Tuning an antibody against D-alanine--poly(phosphoribitol) ligase subunit 2

The bacterial target: MEKVRDFVTEYIQREYTISEQMDIMELNYIETGYIDSLGLVQFIATIEDEFAIEFTEDELENPDIKVVGKLIHLIEKKIDGREM

The starting antibody Fv: VH: QVQLQQSDAELVKPGASVKISCKASGYTSTTPKMHWVKQKPEQGLEWIGYIIPLVGFTKYNEKFKGKATLTADKSSSTAYMQLNSLTSEDSAVYFCKMGAFHYWGQGTTLTVSS VL: DIVMTQSQKFMSTSLGNRVSVTCKASQNVGYSLAWFQQKPGQSPKTLIYSASNRHSGVPDRFTGSGSGTDFTLTINNVQSEDLAEYFCQQSRNLPRTFGGGTKLEIK

The two are predicted to dock like this:
């Protein structure tokens, strides 16, 4: 669980400059412009690679995937094999 | 079941180019990275780069920039690696590896000899 | 580039024993560490991803541990089919880099 949070938050912070005052778990990294649509494809592909998972088309279209905390939750569920 | 099928072994002369293929089957997603890895006999593994076939985005190990060119054809679910200006140092087994689920191709042996 | 060091190139053991293969990173890679098994004449097979998660179909006698710079693959109750070379790979930074490998022999 901590692995997923550390990976996702570090990826965003390393690839893009994030304000120190921001609650990163509530960050919508698409709407704020930190990651554009090409960046999203790269990010998703990197997550799939890191955690040996595959996102479905429905999951990728769900706006929750654009919010850091909700993305982390989805990744954790897919690792555990829980139904979404 | 995901399967990665690579093209047959190649025997080529120095200075030539070769294009190795990696065909994926058994899955429907186009977002996974396709990695390429070099292994010389009795030596370690070297990461060459990846392509994201959906968008054609590539990243290369700086060591292989200019040597390798990664492309993909989404309609045939096939990734390609072209190796240029071949020398004996390029003789190796080359693997493709899908990023999601971590499946490996069977390897393609390249022999560069005069 | 992050250097991955497997200090033992060669290990020998007997059936049923426990062995530990170590991997050390030259800088922090978090949990972004995988273990691969390569049997003679075959392509690599993923055993462990994310430092400690077993890949599908991998027996639970294979366990991965560690984070940051020091990682261990432990093989309990070694079987004859475990004759292979074992590699670690970090994926935190590009270029991805592999350890030099550890060849396991079974007496």
């Amino acid at each position: 669980m901590e692995k997923v949070r550390d990976f996702v938050t570090e990826y965003i912070q390393r690839e893009y400059t994030i304000s120190e005052q921001m609650d990163i778990m509530e960050l919508n990294y698409i709407e704020t412009g930190y990651i554009d649509s090409l960046g999203l494809v790269q990010f998703i592909a990197t997550i799939e690679d890191e955690f040996a998972i595959e996102f479905t088309e429905d999951e990728l279209e769900n706006p929750d995937i654009k919010v850091v905390g909700k993305l982390i939750h989805l990744i954790e569920k897919k690792i555990d094999g829980r139904e979404m | 079941q995901v399967q990665l099928q690579q093209s047959d072994a190649e025997l080529v002369k120095p200075g030539a180019s070769v294009k190795i293929s990696c065909k994926a089957s058994g899955y429907t997603s186009t977002t996974p990275k396709m990695h390429w890895v070099k292994q010389k006999p009795e030596q370690g593994l070297e990461w060459i780069g990846y392509i994201i076939p959906l968008v054609g985005f590539t990243k290369y190990n700086e060591k292989f920039k200019g040597k390798a060119t990664l492309t993909a054809d989404k309609s045939s679910s096939t990734a390609y690696m072209q190796l240029n200006s071949l020398t004996s140092e390029d003789s190796a087994v080359y693997f493709c590896k899908m990023g999601a689920f971590h499946y490996w191709g069977q390897g393609t042996t390249l022999t560069v000899s005069s | 580039d992050i250097v991955m060091t497997q200090s033992q190139k060669f290990m020998s053991t007997s059936l049923g024993n426990r062995v530990s293969v170590t991997c050390k990173a030259s800088q922090n890679v978090g949990y972004s560490l995988a273990w691969f098994q390569q049997k003679p004449g075959q392509s690599p097979k993923t055993l462990i991803y994310s430092a400690s998660n077993r890949h599908s179909g991998v027996p639970d006698r294979f366990t991965g541990s560690g984070s940051g710079t020091d990682f261990t693959l432990t093989i309990n109750n070694v079987q004859s089919e475990d004759l292979a070379e074992y590699f670690c790979q970090q994926s935190r930074n590009l270029p991805r880099t592999f350890g030099g490998g550890t060849k396991l022999e079974i007496k």

The site is mostly helical, running from Leu38 and Val41 past Glu48, Asp49 and Glu50 into a loop bearing Glu54, with Lys3, Glu10 and Arg14 alongside. Antibody residues are marked heavy or light and numbered sequentially along each chain; unmarked residues are the target's. Every structure and binding effect here is computed, not measured. The baseline is the best design so far.

Q: What does heavy H102D do?

A: It is predicted to be strongly deleterious. Heavy His102 hydrogen-bonds to the Asp49 backbone and rests against Ala52, whereas the variant has no reliable pose. Losing the ring's fit probably matters, and acid near Asp49 may add repulsion.

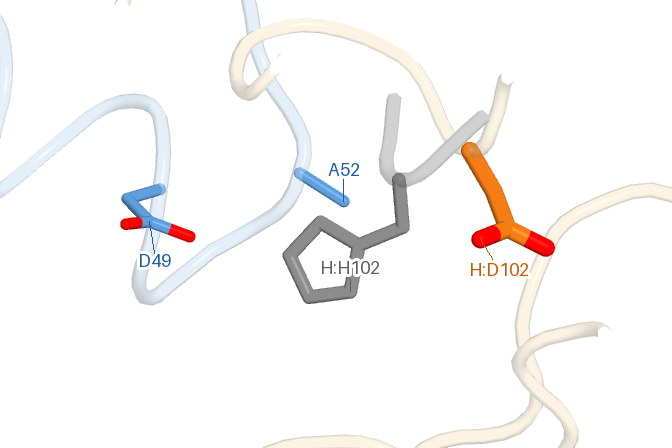
Heavy H102D overlaid on the baseline pose near Asp49 and Ala52, with the old side chain gray, the new orange and target residues blue. These views use one predicted model apiece and draw its polar contacts as dashes; some don't hold up in repeat predictions, and the text doesn't count them.

Q: What about light N93D?

A: The prediction is neutral, so the baseline stays. A glancing contact with Arg14 becomes a salt bridge, but heavy His35 stops packing against Asp49, perhaps offsetting any gain.

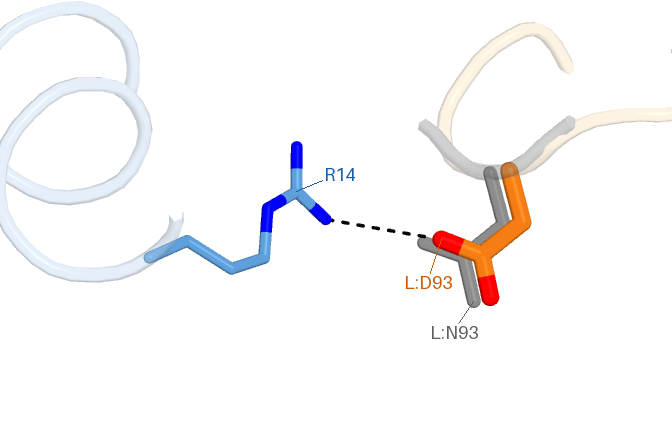
Light N93D beside Arg14.

Q: How do heavy L54I and F101R fare with light Y49E and S50D?

A: They come out far behind in the prediction, with no trustworthy pose. The original residues touch Val41, the Ala52–Glu54 loop, Phe51 and Lys3. Two new acids may suit this acidic target poorly, but no single swap can be blamed.

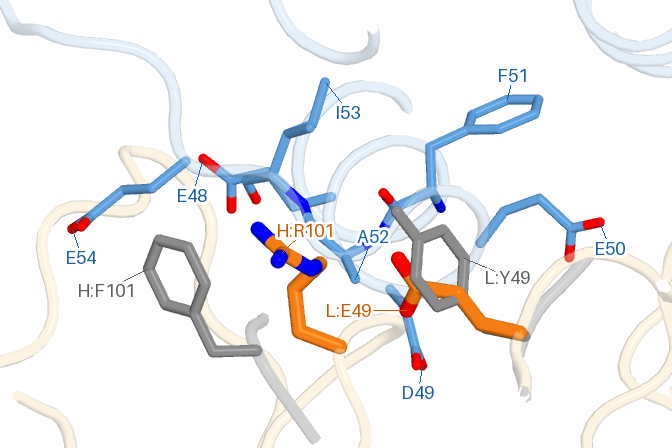
Heavy F101R and light Y49E overlaid on the baseline pose along Glu48–Glu54.

Q: And heavy I52T with light N53K?

A: The pair is expected to hurt badly, and its placement is uncertain. Heavy Ile52 packs against Gln42 and Ala45, where threonine offers less nonpolar surface. Light Asn53 hydrogen-bonds to Lys3, which another lysine could repel.

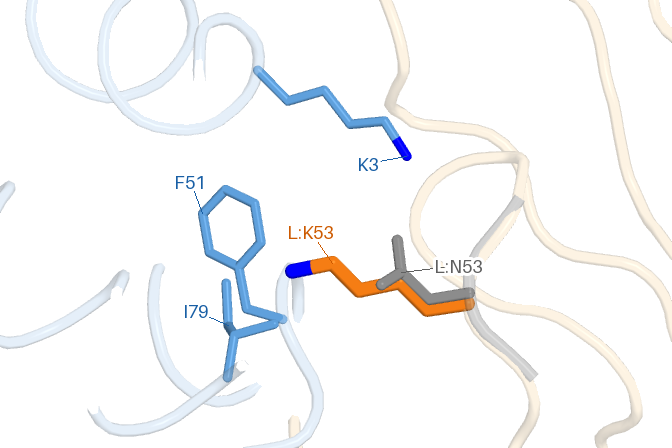
Light N53K overlaid on the baseline pose near Lys3, Phe51 and Ile79.

Q: What follows from heavy T28K, K33R and F101R plus light S91R?

A: Computed binding goes up, and all four enter the baseline. Heavy Arg33 keeps the lysine's contacts with Ala45, Thr46 and Asp49 and adds a salt bridge to Asp49. Light Arg91 bridges to Asp49 too, where serine hydrogen-bonded to Glu50. Heavy Arg101 trades some loop packing for a Glu54 salt bridge, and heavy Lys28 gains a backbone hydrogen bond to Glu54. Charge complementarity is the likely reason, though the credit belongs to the group.

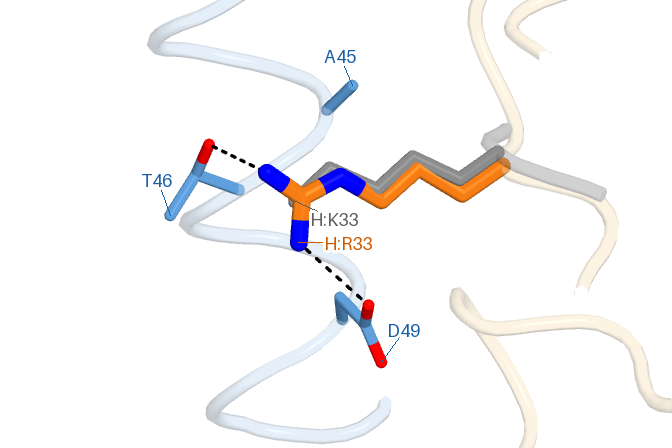
Heavy K33R beside Ala45, Thr46 and Asp49.

Q: What is the effect of heavy P32Y?

A: It is favored by the calculation and carried forward. Both side chains merely graze Glu48, so direct contact doesn't explain it. Replacing proline may let the loop settle differently: heavy Thr30 now reaches Glu57, and heavy Arg101 packs against Ile53.

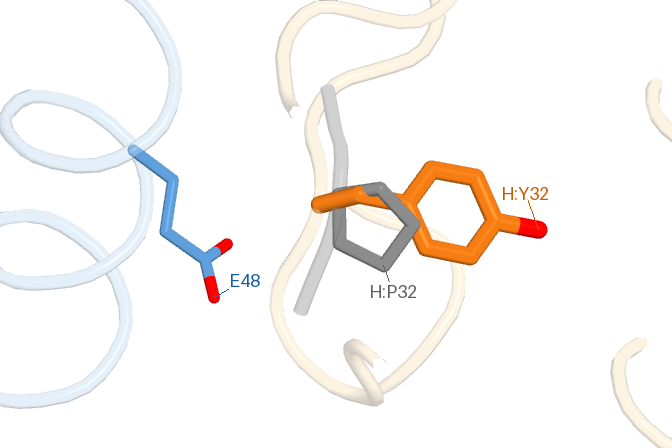
Heavy P32Y near Glu48.

Q: How does heavy H102N compare?

A: Computed binding drops sharply. Asparagine keeps neither the histidine's hydrogen bond to the Asp49 backbone nor its packing, and light Arg91 loses its Asp49 salt bridge. Since this replacement is uncharged, repulsion alone seems an incomplete account of the aspartate result.

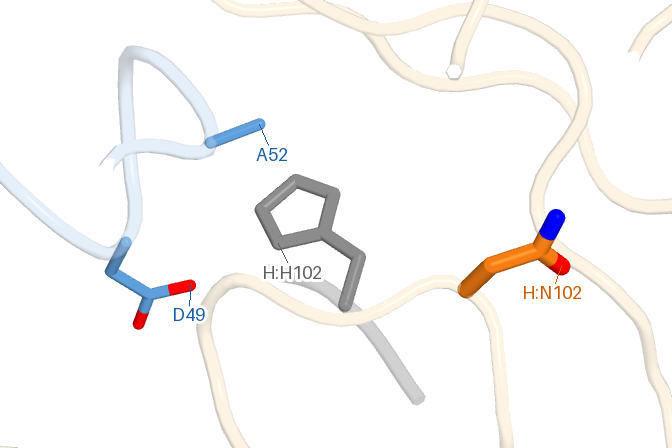
Heavy H102N near Asp49 and Ala52.

Q: What happens with heavy L54G and A100Y alongside light S32E and S50Y?

A: The calculation strongly disfavors them and finds no dependable pose. Glycine removes the side chain that touches Val41, tyrosines may crowd spots where small residues meet Glu48 and Lys3, and glutamate replaces a hydrogen-bond partner of Glu50 with like charge. Any could contribute.

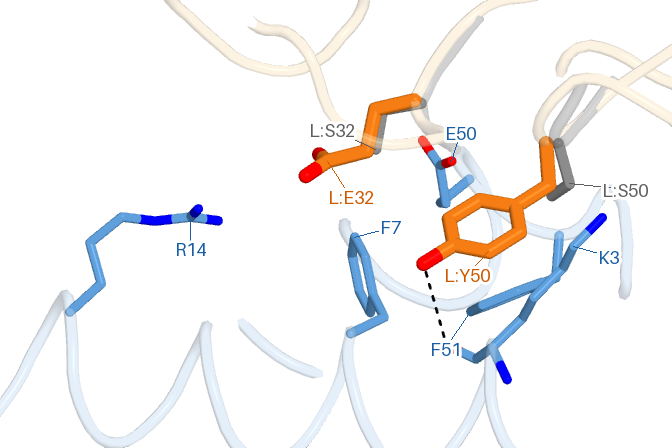
Light S50Y and S32E amid Lys3, Phe7, Arg14, Glu50 and Phe51.

Q: Where does light R96S land?

A: It is predicted to be neutral and is not adopted. The arginine's salt bridge to Asp49 disappears, and serine makes no lasting contact. With heavy Arg33 and light Arg91 also serving Asp49 in the baseline, that bridge may be redundant.

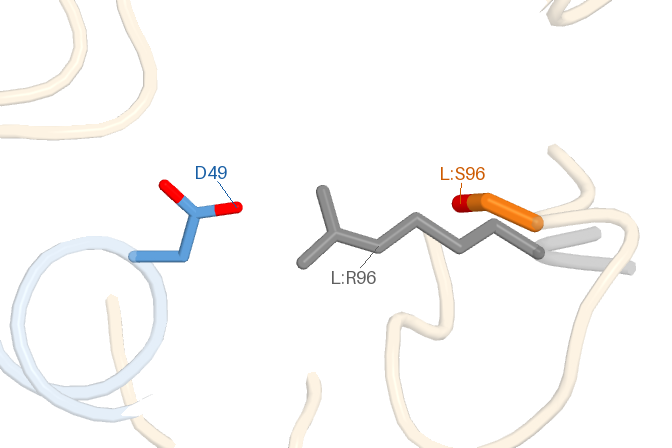
Light R96S near Asp49.

Q: What does heavy G99S change?

A: It is expected to hurt greatly, leaving no convincing pose. The glycine only brushes Glu48 and Asp49, so lost contacts explain little. Perhaps a side chain has too little room here, or the loop needs glycine's backbone freedom.

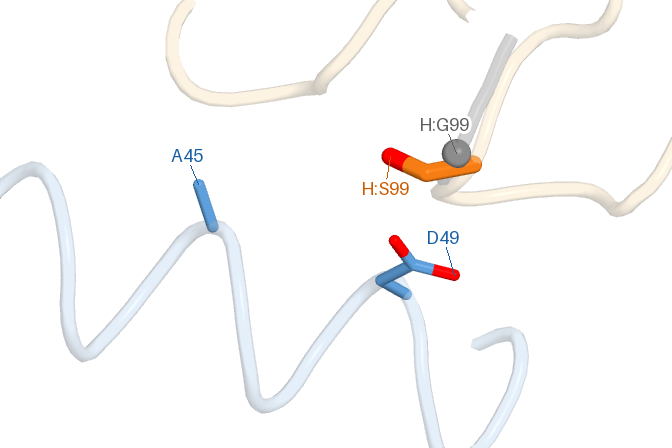
Heavy G99S near Ala45 and Asp49.

Q: How about heavy L54Y with light S52T, N53G and N93T?

A: This set falls far behind in the prediction. Heavy Tyr54 still touches Val41 and light Thr52 still bonds to Lys3, but light Gly53 gives up its Lys3 hydrogen bond and light Thr93 drifts from Arg14. Heavy Lys28 and Ser29 also lose hydrogen bonds to Glu54, suggesting a wider shift.

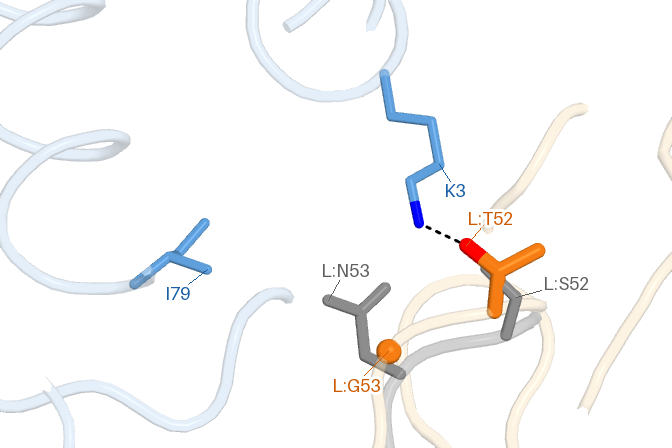
Light N53G and S52T near Lys3 and Ile79.

Q: What comes of heavy S29A and L54V plus light Y49R and R91M?

A: They are predicted to be highly deleterious, with no settled pose. The swaps remove heavy Ser29's hydroxyl, shorten the side chain at Val41, take away a ring lying against Phe51 and erase a charge paired with Asp49. Their separate costs are unknown.

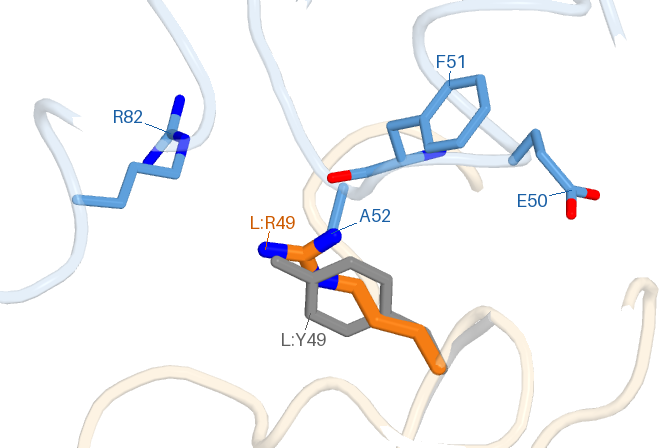
Light Y49R overlaid on the baseline pose near Glu50, Phe51, Ala52 and Arg82.

Q: And heavy R33L, G99A and H102Q with light R91S?

A: Computed binding goes far down. Heavy Ala99 now packs against Asp49, and heavy Gln102 keeps the backbone hydrogen bond but not the histidine's packing. Heavy Leu33 and light Ser91 both forfeit salt bridges to Asp49, plausibly leaving that acid covered but poorly compensated.

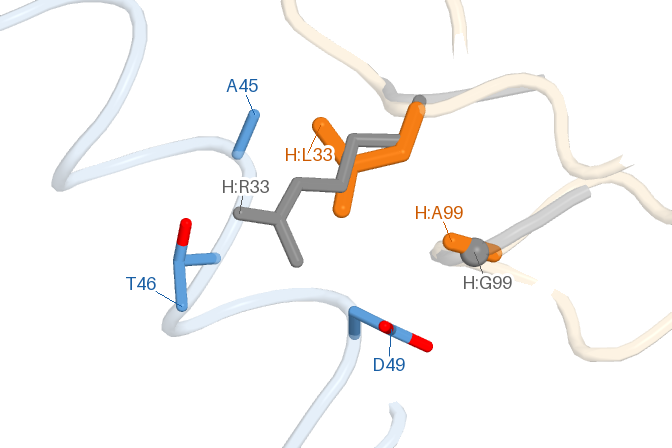
Heavy R33L and G99A beside Ala45, Thr46 and Asp49.

Q: How do heavy S29R, R33S and F57P combine with light Y31R?

A: The calculation disfavors them. Heavy Arg29 gains a Glu48 salt bridge and reaches Phe55 and Leu60, but gives up Glu54. Heavy Ser33 and Pro57 retain only faint contact with the helix, while light Arg31 puts positive charge beside Lys3. The losses seem to outweigh the gains.

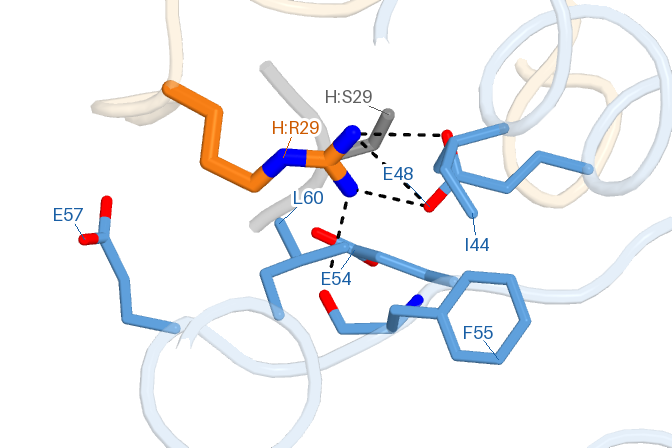
Heavy S29R near Glu48, Glu54, Phe55 and Leu60, with the old binder overlaid on the new pose.

Q: What about light G30R with light L94E?

A: The pair is predicted to be beneficial and joins the baseline. Neither original residue steadily touches the target. Light Arg30 now packs and forms a salt bridge with Glu10, while light Glu94 stays out of contact. The bridge is an appealing explanation, but neither swap is tested alone.

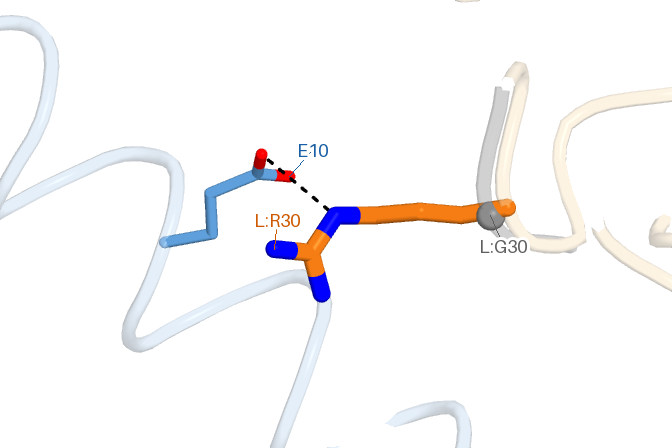
Light G30R beside Glu10.

Q: What do heavy T31S, Y32G and I52F do with light Y49F?

A: They come out behind in the prediction. Heavy Phe52 adds packing against Val41 and Ala45, and heavy Gly32 still skims Glu48. However, heavy Ser31 loses the threonine's hold on Val41, Ile44 and Glu48, and light Phe49 lacks the hydroxyl to bond with Arg82. Those losses may dominate.

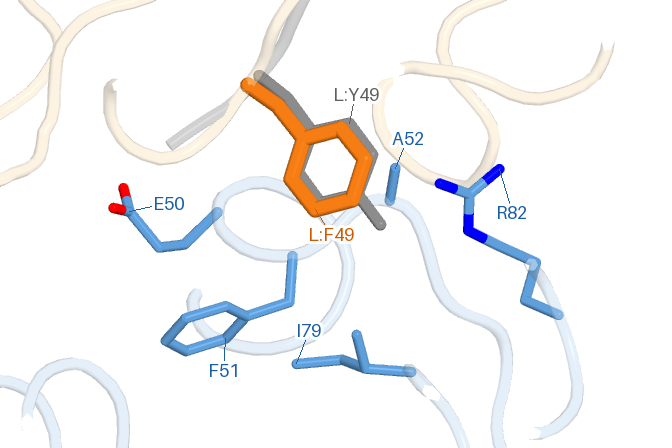
Light Y49F near Phe51, Ala52 and Arg82.

Q: What is the result of heavy R33E?

A: It is expected to hurt. Glutamate retains contact with Ala45 and Thr46, but replaces the Asp49 salt bridge with like charge. Heavy Lys97 picks up a bridge to Asp49, apparently without making up the difference. This lone swap supports a preference for positive charge here.

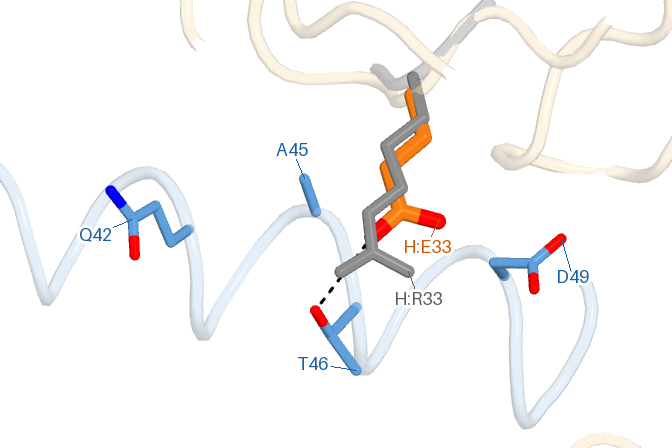
Heavy R33E among Gln42, Ala45, Thr46 and Asp49.

Q: How does heavy S29A fare with light S56G?

A: Computed binding falls steeply. Heavy Ala29 still packs against Glu54 but loses the serine's hydrogen bonds to Glu48 and Glu54. The light position only shifts a marginal contact from Glu83 to Arg82, so the heavy swap is the likelier cause, though it is not isolated.

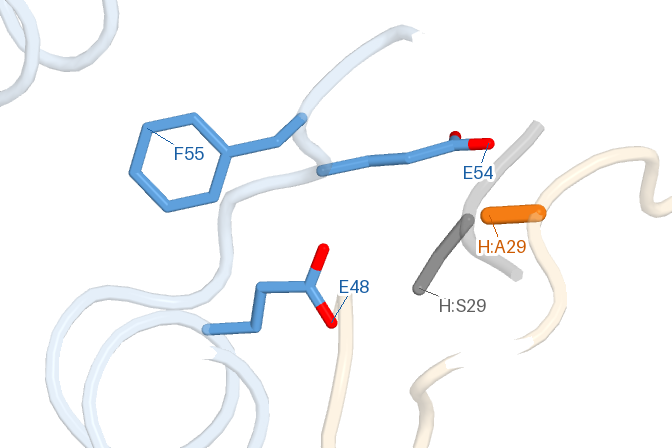
Heavy S29A near Glu48, Glu54 and Phe55.

The best design overall comes from the light G30R and L94E trial and also carries heavy T28K, P32Y, K33R and F101R and light S91R. It is predicted to bind far better than the start, with a confidently modelled interface.

Its sequence: VH: QVQLQQSDAELVKPGASVKISCKASGYKSTTYRMHWVKQKPEQGLEWIGYIIPLVGFTKYNEKFKGKATLTADKSSSTAYMQLNSLTSEDSAVYFCKMGARHYWGQGTTLTVSS VL: DIVMTQSQKFMSTSLGNRVSVTCKASQNVRYSLAWFQQKPGQSPKTLIYSASNRHSGVPDRFTGSGSGTDFTLTINNVQSEDLAEYFCQQRRNEPRTFGGGTKLEIK

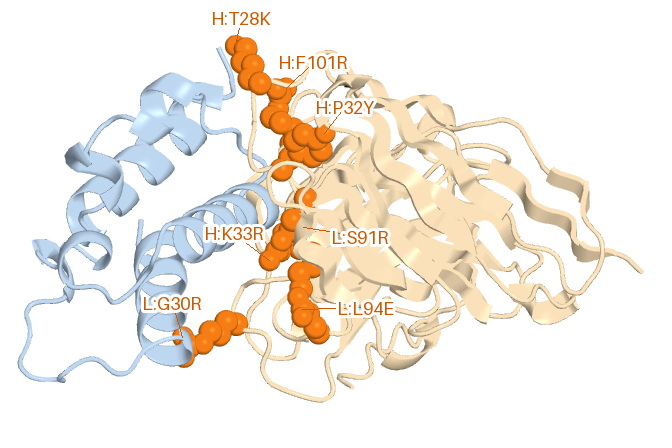
The final complex, with the target pale blue, the binder pale orange and side chains changed from the start as orange spheres.

For this target, the predictions favor positive side chains facing its acids: arginine at heavy 33 and light 91 around Asp49, heavy 101 at Glu54 and light 30 at Glu10, although these arrive in groups. Not every salt bridge counts, since adding one at light 93 or removing one at light 96 changes little.

They also favor histidine at heavy 102, glycine at heavy 99 and tyrosine over proline at heavy 32. More tentatively, they favor hydroxyls at heavy 29 and 31 for Glu48, tyrosine at light 49 for Phe51 and Arg82, nonpolar heavy 52, 54, 55 and 57 along Leu38–Gln42, and neutral polar light 50, 52 and 53 around Lys3. The changes to avoid are acids facing Asp49, replacements of heavy His102 or Gly99, and probably positive charge beside Lys3.